# Designing an antibody against a nitrite reductase small subunit

The target is the assimilatory nitrite reductase [NAD(P)H] small subunit from Pseudomonadota.

Target sequence: MTNKHFACKVEDVPTDAAKIVTVSNMPIGVFKLNDGFHALLNICPHKGAALCEGPVCGTTKETDSTEFVYDRAGEIVRCAWHGWEFDIRSGEFLVDPKVKTRRFDVSVEGSDIYVHM

Starting antibody Fv, each chain numbered sequentially: VH: DVQLQESGPSLVKPSQTLSLTCSVTGDSITLGLWSWIRKFPGNRLEYMGFVLDDEFANYNPSLKSRISITRDTSKNQYYLDLNSVTTEDTATYYCANFGLEYWGQGTLVTVSA VL: DIVLTQSPATLSVTPGNSVSLSCRASQSIGNKLHWYQQKSHESPRLLIKYASKLESGIPSRFSGSGSGTDFTLSINSVETEDFGMYFCQQSLLAIKTFGGGTKLEIK

Computed backbone of the complex, before any changes:
Amino acid sequence: MTNKHFACKVEDVPTDAAKIVTVSNMPIGVFKLNDGFHALLNICPHKGAALCEGPVCGTTKETDSTEFVYDRAGEIVRCAWHGWEFDIRSGEFLVDPKVKTRRFDVSVEGSDIYVHM
Amino acid sequence: DVQLQESGPSLVKPSQTLSLTCSVTGDSITLGLWSWIRKFPGNRLEYMGFVLDDEFANYNPSLKSRISITRDTSKNQYYLDLNSVTTEDTATYYCANFGLEYWGQGTLVTVSA
Amino acid sequence: DIVLTQSPATLSVTPGNSVSLSCRASQSIGNKLHWYQQKSHESPRLLIKYASKLESGIPSRFSGSGSGTDFTLSINSVETEDFGMYFCQQSLLAIKTFGGGTKLEIK
């Protein structure tokens, strides 16, 4: 069963970066995306670095042409330690989705953001 | 106030599995990350790993093939299993929260034939 | 791995004098360095979090400083209950590491 825990205020979450909070003895990053707020455990599953403190970015993908395109701006967080890129909505490593950090459901009540765990 | 207490055998034979229990009172283990640490003779401390739940635990790479950390939320306990022990695993074992703010009192485990 | 090197290994001091203990990290860890005291037959006791933040209940004669790779624990006017082992610990990575310790003993 999950319970609602206060994380931070809506105004505390930066554009293009996570707000780092501690909830129930856990480091959590809260992100603002175009479809609302998302929360990930601030632990990279690779080496345990602070995943959510890395850059929020997009990722490069190959096209049918000989050019690469930058895609998914603002939807990816990159672990600063070894450059591993994770989907902010799912917590999954882009190269292998079986590798992931914990994702938490988020709700907003007025100006208050809650994580569910 | 959060309190942690280690329990388990004080003597284990080489090649066996060392199994310890941490009993937690004053907080629910369903919330947070919970750690095991050990102190070798000669005062060297080693962080062994932590558990969140069945799907998320991380272990010190020096131990990853031998170590498992699990929990039982109905008993508010979490566990250390260390496989294939040798005399080099003789140490005092501590449980603690993730931030290492609250520690158990420690239990000495000797690995000897 | 992030290696923490503590020096000196042993520090002898007369009570009433002040001391400083060093911890050096093999790479920058920002302020994610914490200090612990461990006396004989006791569990480690957290003294300082995040390089300089004194824990509740710890005497004000303890203080911490530093950032990046170079950190110092200072004890002003050492008291007899301060003798024991001191460890630094990094939390940049979730799999933490500890320094080798400094033994503080009576001169």

All structures and binding effects here are predicted by computation, not measured in a laboratory.

## CDR-H2 and neighbouring loops

Trial 1. What does heavy p.Asn58Met do?

Prediction: Affinity increases, and the change is kept. In CDR-H2, asparagine only grazes target Ile43 and Pro45, whereas methionine packs against Pro45 and Gly48. Its longer, nonpolar side chain probably suits this loop, despite a lost backbone hydrogen bond between heavy Gly32 and target Ser24.

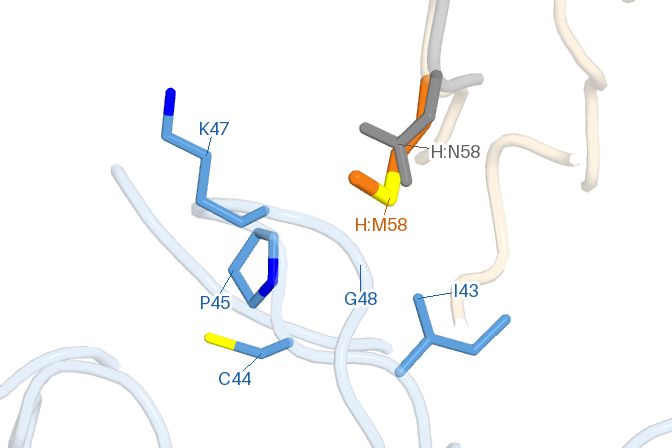
Heavy p.Asn58Met near target Pro45 and Gly48, with the old side chain gray, the new one orange and target residues blue. Dashes in these pictures mark polar contacts in a single prediction; a bond that most other predictions lack is treated as absent in the text.

Trial 2. How does heavy p.Asp53Lys/p.Phe98Leu with light p.Gln27Glu fare?

Prediction: The variant falls far behind. Its pose is too uncertain to assign contacts. Heavy Asp53 previously formed a salt bridge with target Arg102, so lysine could bring repulsion, though the other changes may contribute.

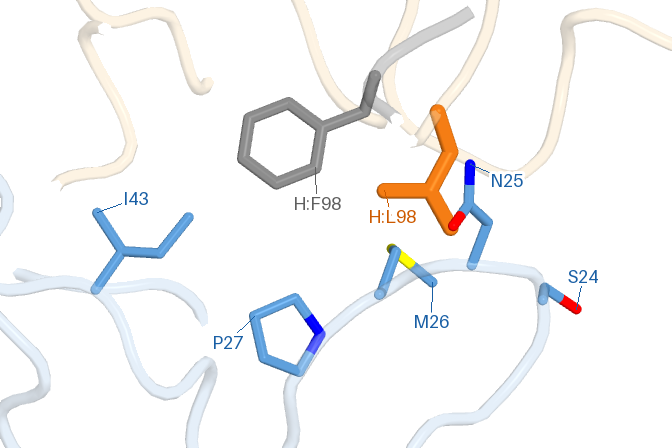
Heavy p.Phe98Leu, overlaid on the earlier design's pose, near target Asn25, Pro27 and Ile43.

Trial 3. What follows from heavy p.Phe50Tyr/p.Glu55Asp with light p.Leu93Met?

Prediction: Binding becomes less likely. Light Met93 adds target Lys47 and Gly48 to leucine's contacts, but heavy position 50 loosens against target Ile43, perhaps because a hydroxyl fits poorly there. Heavy position 55 makes no lasting contact either way.

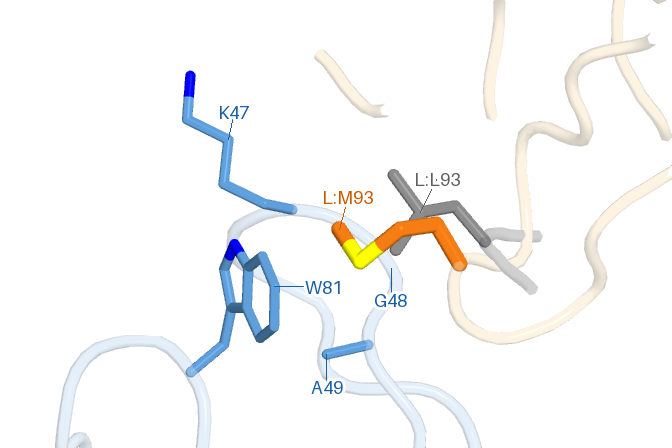
Light p.Leu93Met near target Lys47, Gly48, Ala49 and Trp81.

## CDR-L3, CDR-H3 and their surroundings

Trial 4. Where does heavy p.Leu33Val/p.Gly99Gln with light p.Leu93Ser land?

Prediction: It comes out behind. Heavy Val33 still packs against target Met26, and heavy Gln99 only brushes the surface. Light Ser93 keeps target Trp81 but loses Ala49, so reduced nonpolar packing may be part of the cost.

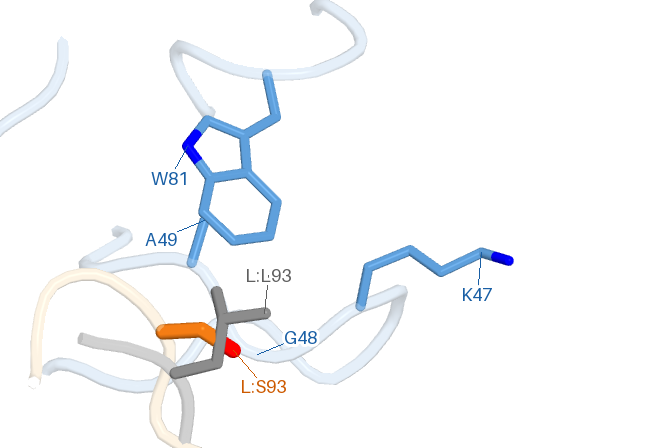
Light p.Leu93Ser near target Ala49 and Trp81.

Trial 5. What about heavy p.Leu31Thr/p.Phe98His with light p.Leu93Ile?

Prediction: It roughly ties the best design so far and is not kept. Heavy Thr31 trades target His5 for Ser24, and light Ile93 trades target Ala49 for Gly48. Heavy His98 retains a ring but, of phenylalanine's faint contacts, only target Asn25.

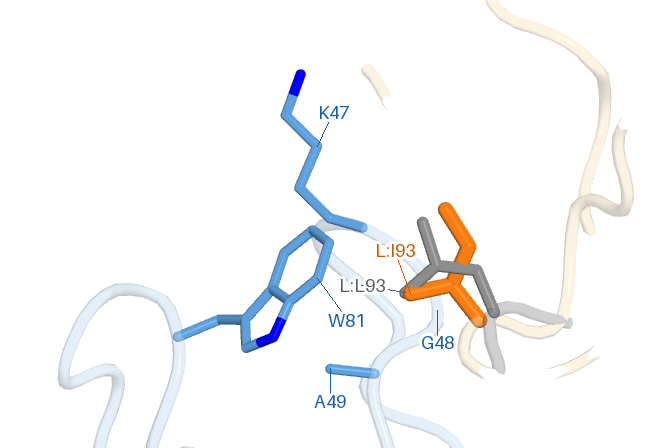
Light p.Leu93Ile near target Gly48, Ala49 and Trp81.

Trial 6. How does heavy p.Phe50Val/p.Phe98Ser compare?

Prediction: Affinity decreases. Heavy Val50 no longer reaches target Ile43, and heavy Ser98 loses slight contacts with target Pro27 and Ile43. Removing both rings probably leaves this hydrophobic patch poorly covered.

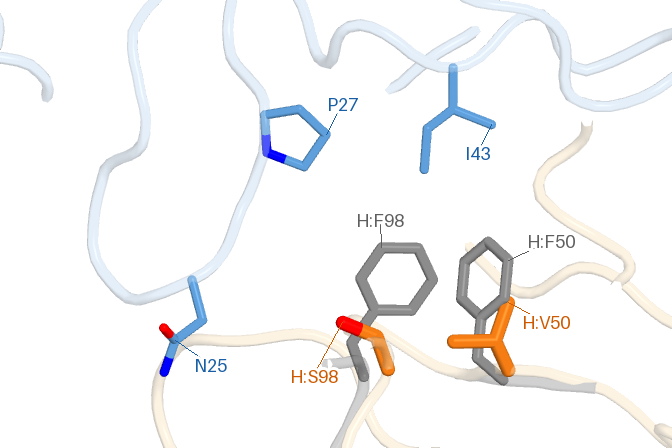
Heavy p.Phe50Val/p.Phe98Ser near target Pro27 and Ile43.

Trial 7. Does heavy p.Glu101Asn matter?

Prediction: Affinity is essentially unchanged, and the change is set aside. The CDR-H3 glutamate only skims target Asn25 and asparagine makes no stable contact, so the charge seems dispensable.

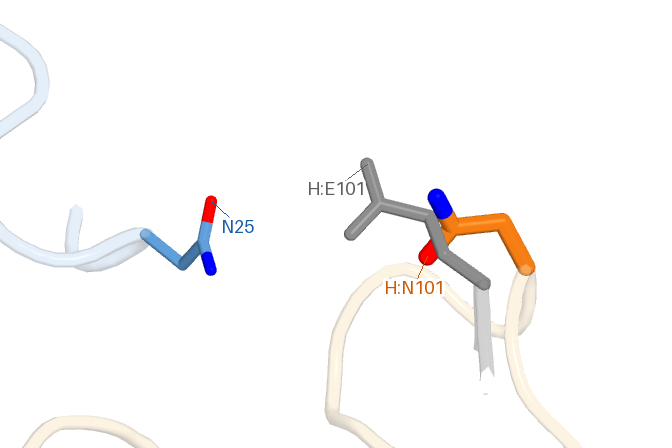
Heavy p.Glu101Asn near target Asn25.

Trial 8. What is the effect of light p.Ala51Gly/p.Lys53Thr/p.Leu92Tyr?

Prediction: The variant comes out level and is not adopted. Neither CDR-L2 position engages the target before or after. In CDR-L3, tyrosine packs against target Trp81 as leucine does, with no evident benefit from the ring.

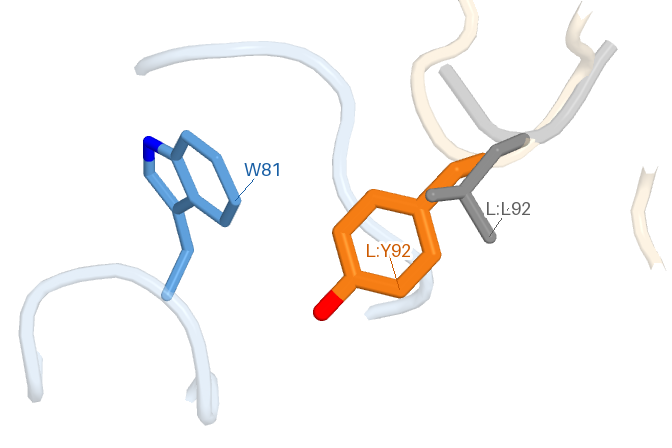
Light p.Leu92Tyr beside target Trp81.

Trial 9. How does heavy p.Met58Phe with light p.Leu92Asn perform?

Prediction: Binding is about as likely as before, so the best design so far stands. Heavy Phe58 adds target Lys47 to methionine's contacts, while light Asn92 loosens against target Trp81. The effects may cancel, or both may be small.

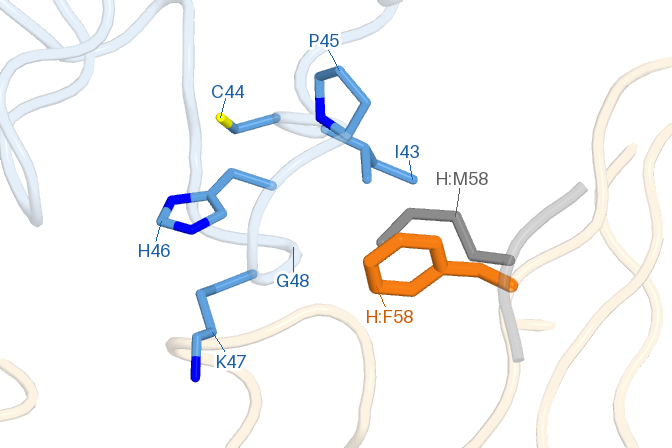
Heavy p.Met58Phe near target Pro45, Lys47 and Gly48.

## Around CDR-H1

Trial 10. What happens with heavy p.Leu31Val and light p.Leu92Ala?

Prediction: The pair comes out ahead and is carried forward. Heavy Val31 keeps target Met117 and swaps His5 for Ser24. Light Ala92 still packs against target Trp81, now joined by light Ile2. Smaller nonpolar side chains may seat better, but the same contact shifts appear in trial 5 without a gain, so contacts alone do not explain it.

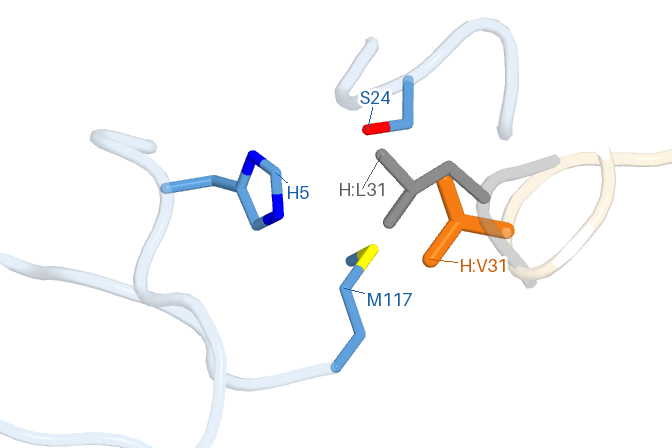
Heavy p.Leu31Val near target His5, Ser24 and Met117.

Trial 11. What comes of heavy p.Gly32Ser/p.Phe98Tyr with light p.Gln27Ser?

Prediction: By the model, binding is less likely. Heavy Ser32 gains a hydrogen bond to the backbone of target Ser24, and heavy Tyr98 preserves the packing that phenylalanine now makes with target Pro27 and Ile43. Light Ser27 loses glutamine's contact with target Trp81, one possible cost.

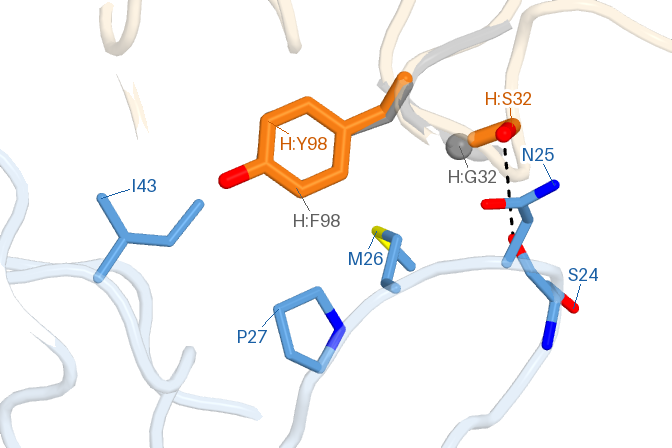
Heavy p.Gly32Ser/p.Phe98Tyr near target Ser24, Pro27 and Ile43.

Trial 12. How does the antibody respond to heavy p.Val31Asn/p.Gly32Met?

Prediction: Affinity drops. Heavy Asn31 hydrogen-bonds to the backbone of target Met117, and heavy Met32 takes over packing against target Ser24. The contacts offer no clear cause, though replacing glycine could strain the loop, here and in trial 11.

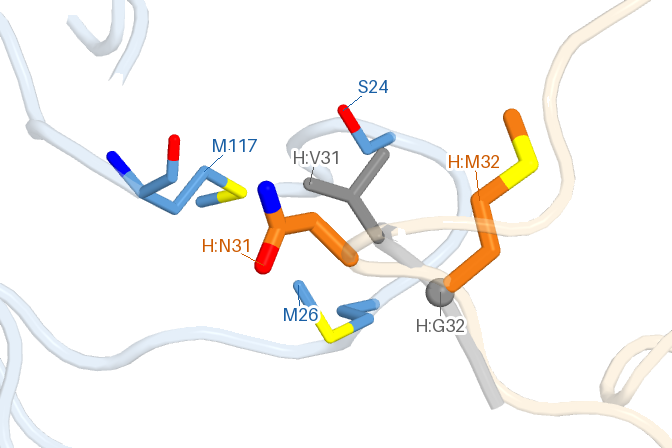
Heavy p.Val31Asn/p.Gly32Met near target Ser24, Met26 and Met117.

## Around CDR-H3 and CDR-H2

Trial 13. What does heavy p.Thr30Ser/p.Gly99Leu/p.Glu101Asn bring?

Prediction: Affinity increases, and all three changes are kept. Heavy Leu99 packs against target Asn25, where glycine made no lasting contact. Heavy Ser30 and Asn101 do not engage the target, and p.Glu101Asn alone was neutral earlier. Leucine is therefore the likeliest contributor, although it is not tested separately.

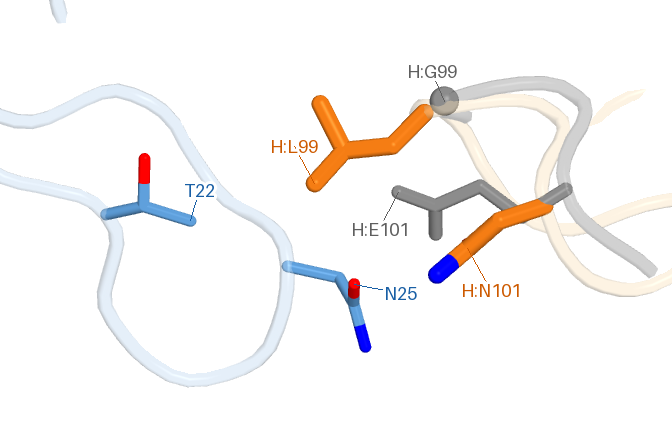
Heavy p.Gly99Leu/p.Glu101Asn near target Thr22 and Asn25.

Trial 14. What does heavy p.Phe98Ile do?

Prediction: Binding becomes far less likely. Phenylalanine packs against target Pro27 and Ile43, while isoleucine loses both and merely grazes Asn25. Since histidine was tolerated in combination, a flat ring may matter more than hydrophobicity alone.

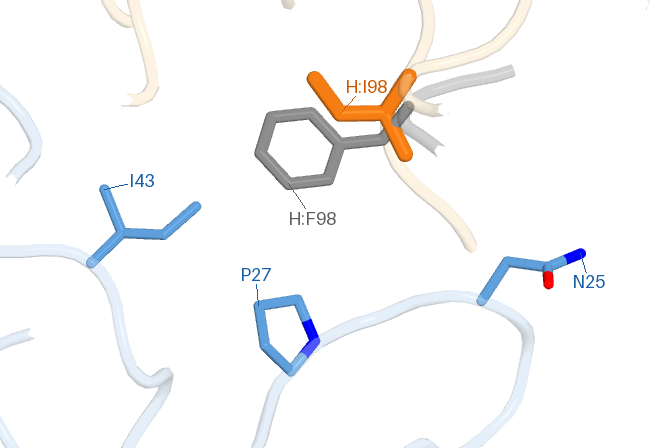
Heavy p.Phe98Ile near target Asn25, Pro27 and Ile43.

Trial 15. How does heavy p.Leu52Trp/p.Asp53Leu/p.Asn97Tyr fare?

Prediction: Affinity falls sharply. Heavy Trp52 still packs against target Arg102, but heavy Leu53 cannot form the salt bridge to it. Heavy Tyr97 replaces a hydrogen bond to target Asn25 with packing. Either polar loss could be costly.

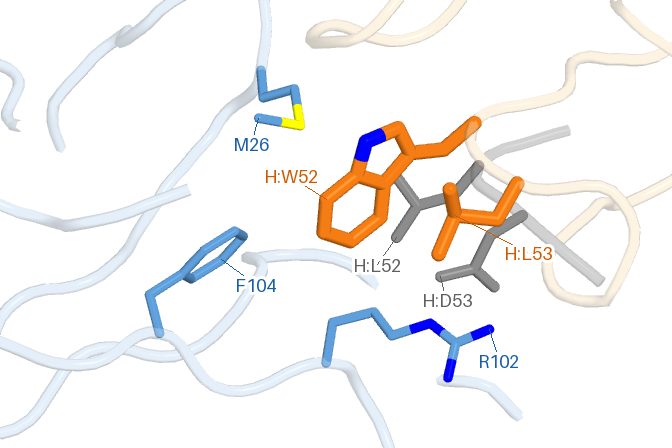
Heavy p.Leu52Trp/p.Asp53Leu near target Arg102.

Trial 16. What about heavy p.Leu52Trp alone?

Prediction: It comes out behind. Tryptophan adds target Met26 and Phe104 to the Arg102 contact, but heavy Phe50 loses its packing against target Ile43, suggesting that the bulk disturbs the fit. The drop is smaller than in trial 15, implicating the other changes there too.

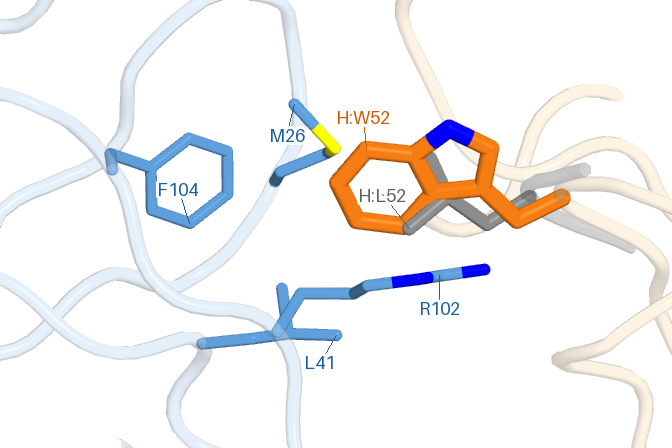
Heavy p.Leu52Trp near target Met26, Arg102 and Phe104.

Trial 17. Where does heavy p.Phe50Leu/p.Phe56Tyr with light p.Leu93Met land?

Prediction: Affinity decreases. Heavy Leu50 loses target Ile43, and heavy Tyr56 keeps target Leu41 but loses Thr101. Light Met93 adds target Lys47, apparently too little to offset the lost aromatic packing.

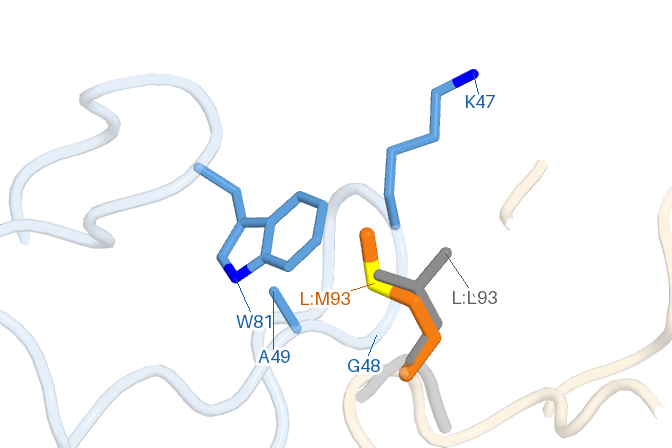
Light p.Leu93Met near target Lys47, Ala49 and Trp81.

## What this target wants from a binder

The best design overall comes from trial 13, with a confidently modelled interface and predicted affinity far above the start. It carries heavy p.Thr30Ser/p.Leu31Val/p.Asn58Met/p.Gly99Leu/p.Glu101Asn and light p.Leu92Ala.

Final sequence: VH: DVQLQESGPSLVKPSQTLSLTCSVTGDSISVGLWSWIRKFPGNRLEYMGFVLDDEFAMYNPSLKSRISITRDTSKNQYYLDLNSVTTEDTATYYCANFLLNYWGQGTLVTVSA VL: DIVLTQSPATLSVTPGNSVSLSCRASQSIGNKLHWYQQKSHESPRLLIKYASKLESGIPSRFSGSGSGTDFTLSINSVETEDFGMYFCQQSALAIKTFGGGTKLEIK

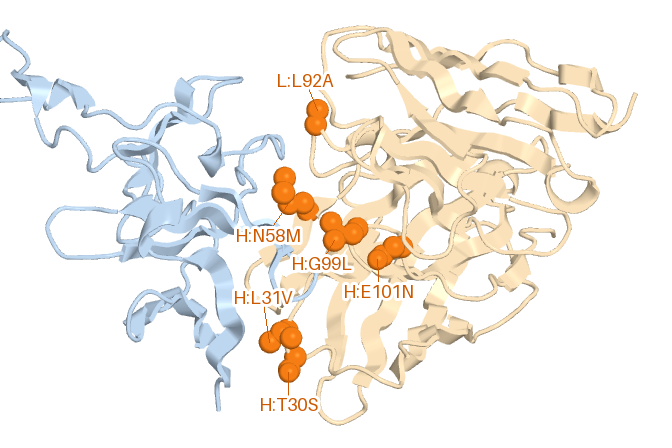
The final complex, with the target pale blue, the antibody pale orange and side chains that differ from the start as orange spheres.

The predictions favor aromatic cover for the target's hydrophobic surface: heavy Phe98 on Pro27 and Ile43, heavy Phe50 on Ile43, and heavy Phe56 on Leu41 and Thr101. Around these, they favor nonpolar side chains: heavy Met58 on target Pro45 and Gly48, heavy Val31 on target Ser24 and Met117, and heavy Leu99 on target Asn25. Light Ala92 is enough beside target Trp81, which light Ile2, Gln27 and Leu93 also contact.

The favored design keeps heavy Asp53 paired with target Arg102 and heavy Asn97 hydrogen-bonded to target Asn25. Light Lys32's salt bridge to target Glu53 and light Ala94's backbone hydrogen bond to target Gly48 also remain, though neither is tested.

The clearest changes to avoid are isoleucine at heavy 98 and tryptophan at heavy 52, each predicted to weaken binding alone. Replacing heavy Gly32, Phe50 or Asp53 also looks unfavorable, though only in combinations. Added contacts do not reliably raise predicted affinity, especially when existing ones are lost.